# Interface edits in a nanobody against a PemK/MazF family toxin

Target, a type II toxin-antitoxin system PemK/MazF family toxin from Cyanobacteriota: MVAAYPLQGEIYLVRALRSLGDSKKRPVVVVSINLRNELSQTVLVVPFTSDLNRGETPTRILVVAGEGGLQADSLAICDNILAVSKRYLEQGPYGRISLRSLKRIQQGIQIAIGIYPGSGKHCPPTSSTLQIEPAHSAEPAHGP

Starting binder, a 112-residue nanobody (VHH): EVQLVESGGGLVQAGGSLRLSCVASGITIRDSSMAWYRQPPGNERDWVATIYGTRTNYADSVKGRFTVSRDNAKNTLYLQMNSLEPEDTATYYCWDIDEDIWGQGTLVTVSS

Computed backbone of the complex, before any changes:
Amino acid sequence: MVAAYPLQGEIYLVRALRSLGDSKKRPVVVVSINLRNELSQTVLVVPFTSDLNRGETPTRILVVAGEGGLQADSLAICDNILAVSKRYLEQGPYGRISLRSLKRIQQGIQIAIGIYPGSGKHCPPTSSTLQIEPAHSAEPAHGP
Amino acid sequence: EVQLVESGGGLVQAGGSLRLSCVASGITIRDSSMAWYRQPPGNERDWVATIYGTRTNYADSVKGRFTVSRDNAKNTLYLQMNSLEPEDTATYYCWDIDEDIWGQGTLVTVSS
């Protein structure tokens, strides 16, 4: 059962948006919090590209084929976050991405707006805490 | 303890059918985003199918031959594989995407 509104981490296909320069449908992931997703006419999304030539960057995050229903490995373009009307989300949800992928995308958005986790260089506040043993994903060192 | 356990792999002739099971314990997979992946011998892992709610998605190479489904009462994910080809030979893994938990895999060998 699909919820009555888009959930954070869900992937939809949206028709070509002029702001993206697309002439075709593009997968997007919902990144806005669920309270906004329920109550607003719009949601915040991050688009994907299947062009992997440049690889990952701090604001371009790999999400593998199958995650969220993606047909191919794709990069979430975190600095191209945008608001879209919920009515443009007619095609989906195709799936939900993993919590790990969502957190990496959230970090990419933070970087895109100038919030840099752990820029203190060689003093990681929790040393190797990004993925903690034995149950990894101990809390992120900073930031949001 | 949380785990996913795949079963149902084995040796099958080309053109045959096989049904894989992935039994979850310690978590409920109802309405989770679940996937099947496979790793052919000597190759990287490939996506096979994803189920989320009632929606299913398939890699092009298996579309029309494979069906992913879920039995919530048994907390079990299935992969029905029909019209098997030698290229389908791989270790098959289930993944609970929401919980980020993988099974250990089950080997499928398709002989010509």
């Amino acid at each position: 059962m699909v919820a009555a509104y888009p959930l954070q981490g869900e992937i939809y296909l949206v028709r070509a948006l002029r702001s993206l320069g697309d002439s075709k449908k593009r997968p997007v992931v919902v990144v806005s919090i669920n309270l906004r997703n329920e109550l607003s006419q719009t949601v915040l999304v991050v688009p994907f590209t299947s062009d992997l030539n440049r690889g990952e960057t701090p604001t371009r995050i790999l999400v593998v084929a199958g995650e969220g229903g993606l047909q191919a490995d794709s990069l979430a373009i975190c600095d191209n976050i945008l608001a879209v009307s919920k009515r443009y989300l007619e095609q989906g949800p195709y799936g939900r991405i993993s919590l790990r992928s969502l957190k990496r995308i959230q970090q990419g958005i933070q970087i895109a707006i100038g919030i840099y986790p752990g820029s203190g260089k060689h003093c990681p506040p929790t040393s190797s805490t990004l993925q903690i043993e034995p149950a990894h994903s101990a809390e992120p060192a900073h930031g949001p | 303890e949380v785990q996913l356990v795949e079963s149902g792999g084995g040796l099958v002739q080309a053109g045959g059918s096989l049904r894989l099971s992935c039994v979850a314990s310690g978590i409920t997979i109802r309405d989770s985003s679940m996937a099947w992946y496979r790793q052919p011998p000597g190759n990287e892992r490939d996506w096979v199918a994803t189920i989320y709610g009632t929606r299913t998605n398939y890699a092009d190479s298996v579309k029309g031959r494979f069906t992913v489904s879920r039995d919530n009462a048994k907390n079990t994910l299935y992969l029905q594989m029909n019209s098997l080809e030698p290229e389908d030979t791989a270790t098959y893994y289930c993944w609970d995407i929401d919980e980020d938990i993988w099974g250990q895999g089950t080997l499928v060998t398709v002989s010509s």

The site comprises the target's N-terminus and Glu10, its Val64–Gln71 loop, and its Gly92–Arg100 segment. Numbering is sequential along each chain and follows no antibody scheme. All structures and binding outcomes here are predictions, with no experimental data behind them. Each step edits the parent sequence, meaning the best binder so far.

## The CDR2 flank and CDR3

Step 1 puts proline in place of Asn57, and binding is expected to stay about level. A hydrogen bond to the backbone of target Tyr94 gives way to packing against target Gly69, and binder Arg55 also loses a hydrogen bond. New contacts from binder Tyr37, Thr50 and Tyr52 may compensate. The edit is not retained.

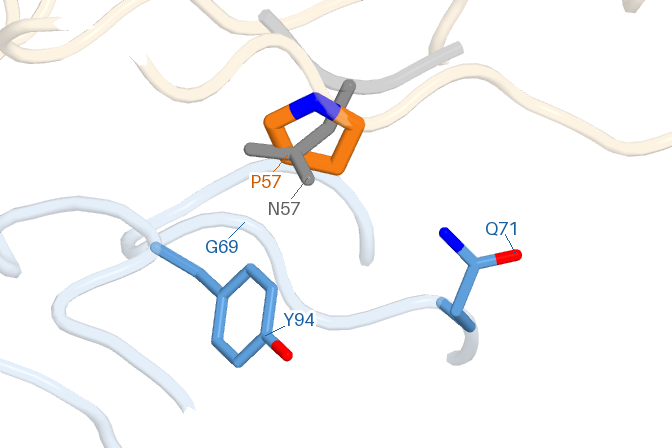
Proline (orange) in place of Asn57 (gray), with target Gly69, Gln71 and Tyr94 (blue). Here and below, any dashes link polar atoms that lie close in one sampled model; some don't hold up in repeat predictions, and the text doesn't count them.

Step 2 concerns tyrosine in place of Trp95, glycine of Ile97, tyrosine of Asp98 and valine of Asp100. Together they greatly hurt predicted binding, and no reliable pose emerges. Losing the salt bridges to target Arg96 and Arg100 could contribute, as could reduced packing around target Glu67.

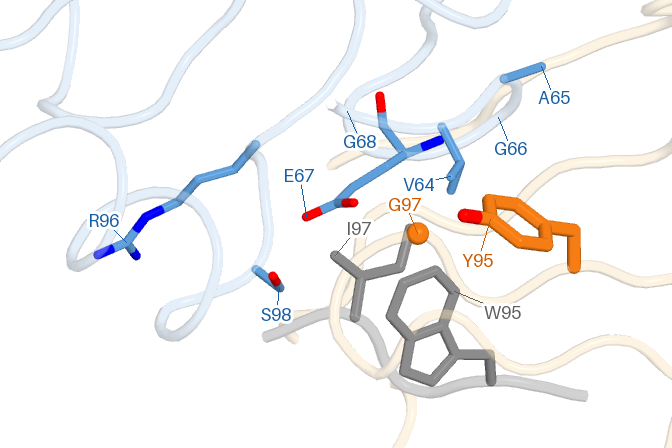
Glycine and tyrosine in place of Ile97 and Trp95, with target Val64, Glu67 and Ser98.

For step 3, phenylalanine in place of Asn57, the computed effect is strongly unfavorable. The binder cannot be placed with confidence. Because proline gives up the same hydrogen bond to target Tyr94 without penalty, the ring's bulk is the likelier problem.

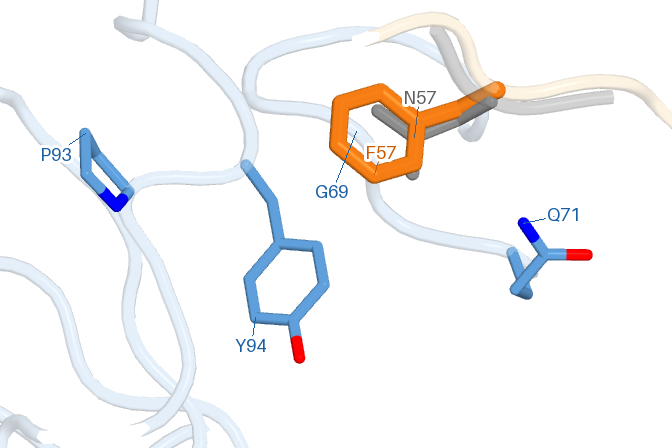
Phenylalanine in place of Asn57, with target Gly69 and Tyr94.

## Around target Glu10 and Pro93–Arg96

The step 4 variant, with tyrosine in place of Asp31 and arginine in place of Gly53, is predicted to bind better and becomes the parent sequence. Glycine has no stable partner, whereas arginine forms a salt bridge with target Glu10 and lies against target Val2 and Pro93. Position 31 trades a hydrogen bond to the backbone of target Met1 for packing against that residue. The charge pair plausibly helps, but neither edit is tested alone.

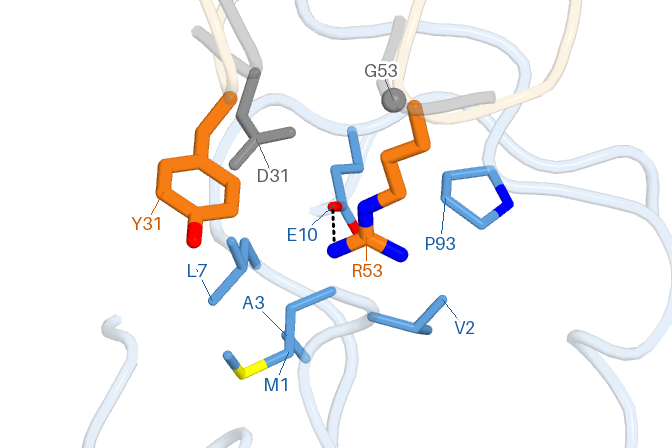
Arginine and tyrosine in place of Gly53 and Asp31, with target Met1, Glu10 and Pro93.

In step 5, with phenylalanine in place of Tyr52, modelled affinity declines sharply. The ring still meets target Pro93–Gly95 but loses its hydrogen bond to target Glu10 and its packing against Glu10 and Arg96. Binder Asn57 also loses its bond to target Tyr94. Only a hydroxyl is removed, which suggests that this group anchors the loop.

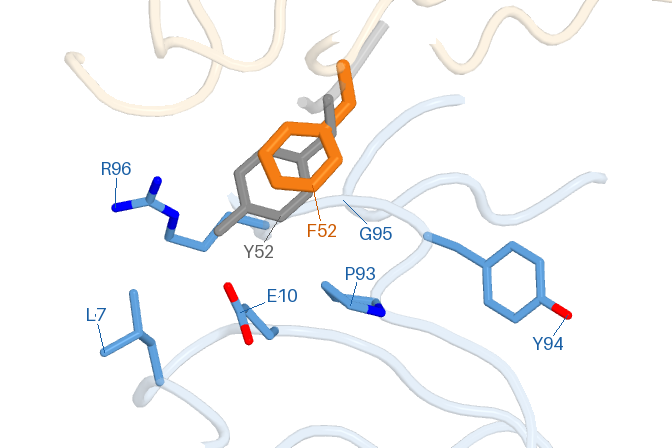
Phenylalanine in place of Tyr52, with target Glu10, Pro93 and Arg96.

Once step 6 puts asparagine in place of Tyr52 and serine in place of Arg55, binding is expected to decrease greatly. No dependable pose results. The shorter side chains may fail to reach target Glu10 and Tyr94 as the originals do.

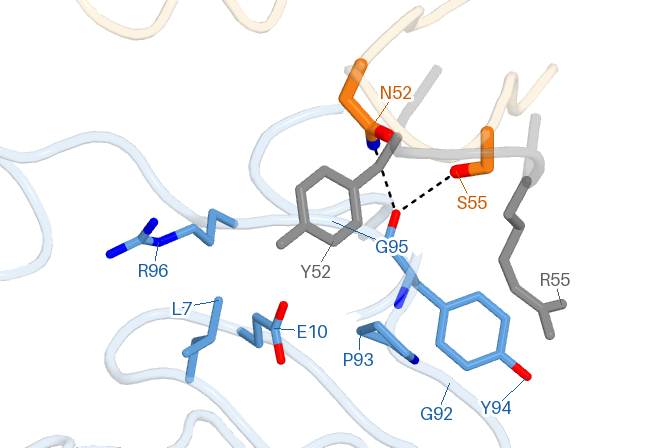
Asparagine and serine in place of Tyr52 and Arg55, with target Glu10 and Tyr94.

Step 7 concerns histidine in place of Tyr52 and methionine in place of Asp98. The pair hurts predicted binding. Histidine keeps tyrosine's contacts, including the hydrogen bond to target Glu10, and binder Ser33, Arg53 and Arg55 gain others. Methionine merely rests against target Arg96, so the lost salt bridge is a plausible, though not isolated, cause.

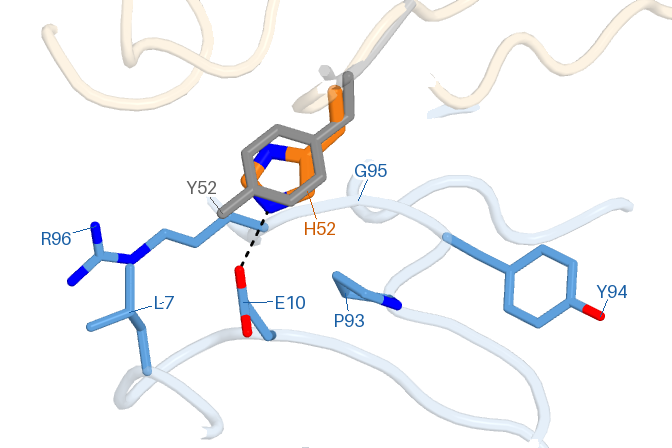
Histidine in place of Tyr52, with target Glu10, Pro93 and Arg96.

For step 8, asparagine in place of Tyr52, proline of Arg55, valine of Ile97 and glutamate of Asp100, the computed effect is strongly unfavorable. The pose is uncertain. The CDR3 edits are conservative, so suspicion falls more on CDR2, which loses side chains that meet target Glu10 and Tyr94.

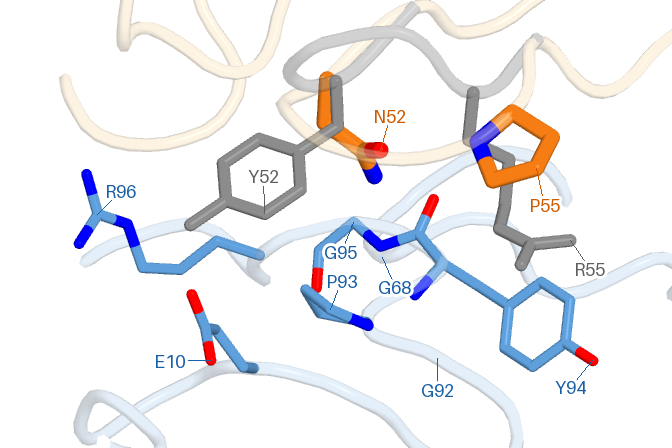
Asparagine and proline in place of Tyr52 and Arg55, overlaid on the parent pose with target Glu10 and Tyr94.

The step 9 variant, with serine in place of Arg30, threonine of Arg53, phenylalanine of Asn57 and threonine of Ile97, is predicted to bind far worse and is dropped. It has no trustworthy pose. It removes the salt bridge to target Glu10, shortens a side chain lying against target Glu67, and repeats the phenylalanine disfavored in step 3.

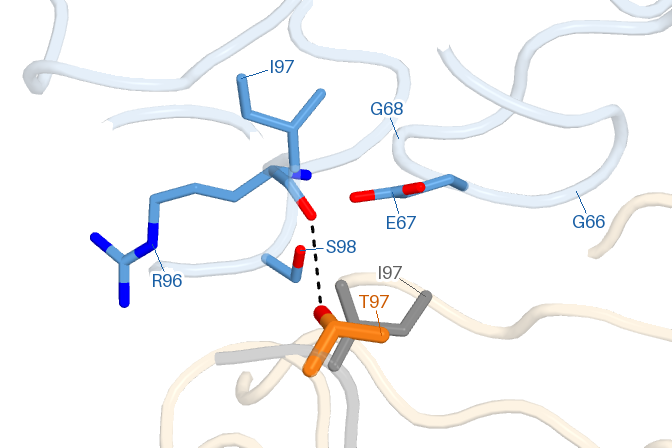
Threonine in place of binder Ile97, with target Glu67, Ile97 and Ser98.

In step 10, with isoleucine in place of Tyr52 and glycine in place of Arg53, modelled affinity falls steeply. Both the hydrogen bond donor and the positive charge facing target Glu10 disappear, which may explain why no convincing complex emerges.

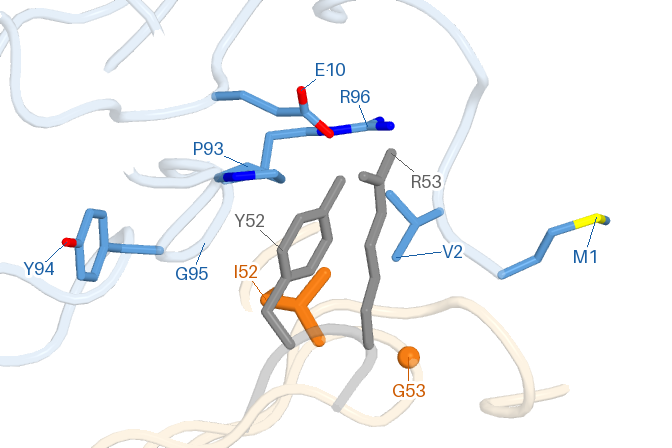
Isoleucine and glycine in place of Tyr52 and Arg53, with target Val2, Glu10 and Pro93.

Once step 11 puts valine in place of Arg53 and tyrosine in place of Asn57, binding is expected to decrease greatly. The new contacts are unresolved, but valine cannot form a salt bridge with target Glu10, and tyrosine may crowd position 57 as phenylalanine seems to.

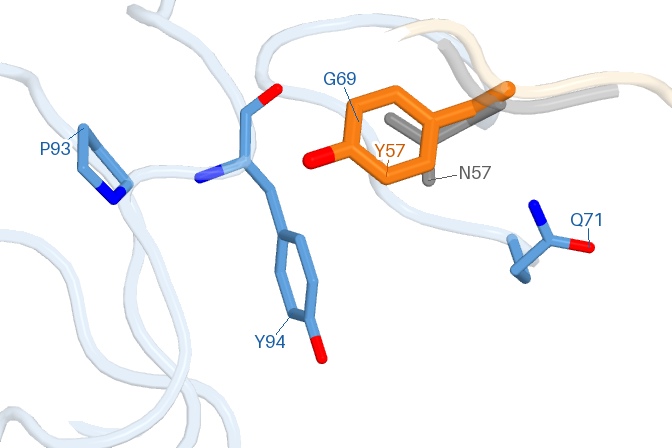
Tyrosine in place of Asn57, with target Gly69, Gln71 and Tyr94.

## CDR3 and the target's Val64–Gln71 loop

Step 12 concerns asparagine in place of Glu99. It helps predicted binding and joins the step 4 edits in the parent sequence. Neither side chain touches the target consistently, so contacts do not explain the gain.

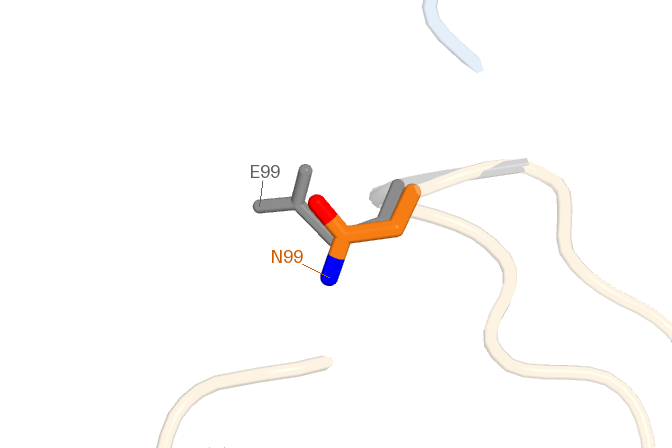
Asparagine in place of Glu99, with no target residue near enough to draw.

For step 13, glycine in place of Asn57, phenylalanine of both Trp95 and Ile97, and proline of Asp100, the computed effect is strongly unfavorable. Positions 57, 95 and 100 lose hold of target Tyr94, Glu67 and Arg100, respectively. Binder Phe97 keeps target Glu67 and gains Gly66, but leaves target Ile97 and Ser98. These losses together probably outweigh the contacts gained elsewhere.

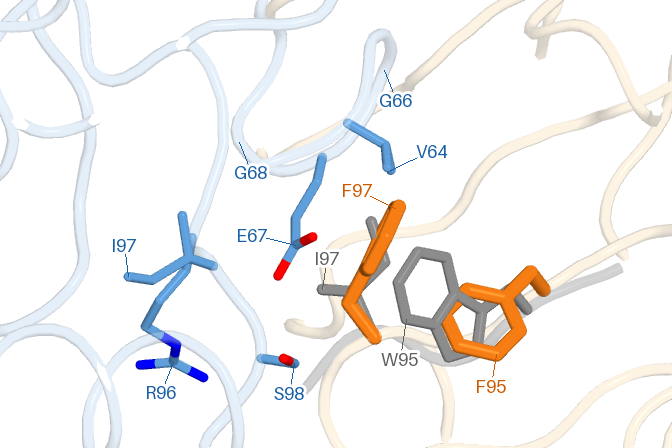
Phenylalanines in place of binder Ile97 and Trp95, with target Gly66, Glu67 and Ser98.

## CDR1 and CDR2

The step 14 variant, with valine in place of Ile29, glutamate of Arg30, alanine of Ser32 and lysine of Thr56, is predicted to bind better and becomes the parent sequence. None of the old residues holds a lasting target contact, and of the new ones only Ala32 grazes target Arg96. The backbone of binder Tyr31 gains a hydrogen bond to that arginine, and binder Asn57 settles against target Gly69 and Tyr94, while binder Tyr37, Tyr52 and Arg55 shed contacts. The benefit may be indirect and cannot be assigned to one edit.

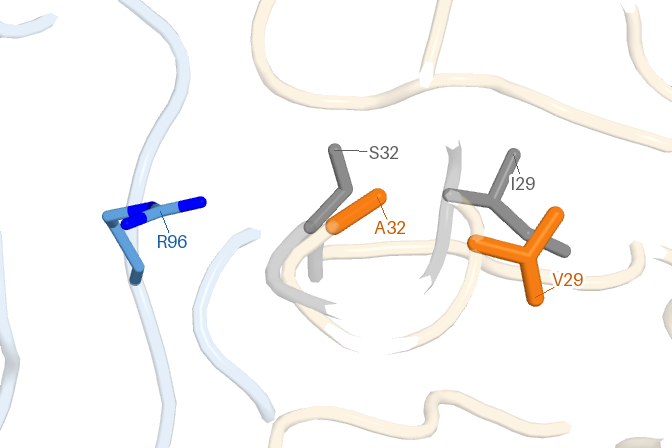
Alanine and valine in place of Ser32 and Ile29, with target Arg96.

In step 15, with leucine in place of Thr50, arginine of Tyr52, lysine of Arg55 and arginine of Asn57, modelled affinity declines sharply. No credible pose remains. The edits replace the hydrogen bond partners of target Gly66, Glu10, Arg96 and Tyr94, and the added positive charge may repel target Arg96.

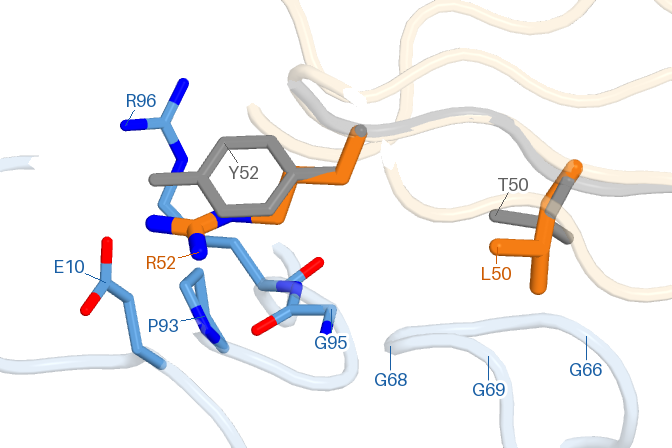
Arginine and leucine in place of Tyr52 and Thr50, overlaid on the parent pose with target Glu10, Gly66 and Arg96.

## The whole interface

The best design carries the edits of steps 4, 12 and 14. It is predicted to bind far better than the starting nanobody, and its interface is modelled with confidence.

Final sequence: EVQLVESGGGLVQAGGSLRLSCVASGITVEYASMAWYRQPPGNERDWVATIYRTRKNYADSVKGRFTVSRDNAKNTLYLQMNSLEPEDTATYYCWDIDNDIWGQGTLVTVSS

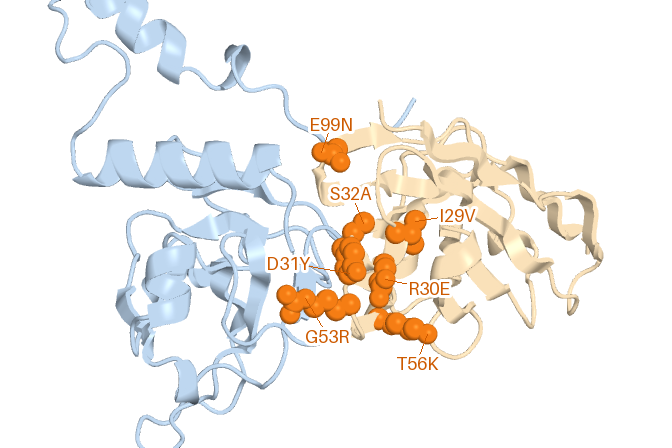
The final complex, with the target pale blue, the binder pale orange and side chains changed from the start as orange spheres.

The predictions favor a binder that meets target Glu10 with a hydrogen-bonding ring at position 52, preferably tyrosine, and with arginine at 53, whose benefit is seen only alongside Tyr31. They also favor acidic side chains at binder position 98, facing target Arg96, and less certainly at 100, whose salt bridge is absent from the final model. Binder Trp47, Trp95 and Ile97 supply hydrophobic packing against the target's Val64–Gln71 loop, while binder Tyr37 and Thr50 hydrogen-bond to its backbone. Position 57 appears to suit a compact residue such as asparagine or proline, and position 99 prefers asparagine to glutamate. The models disfavor removing the Tyr52 hydroxyl, placing bulky residues at 57, and replacing several CDR3 contact residues at once.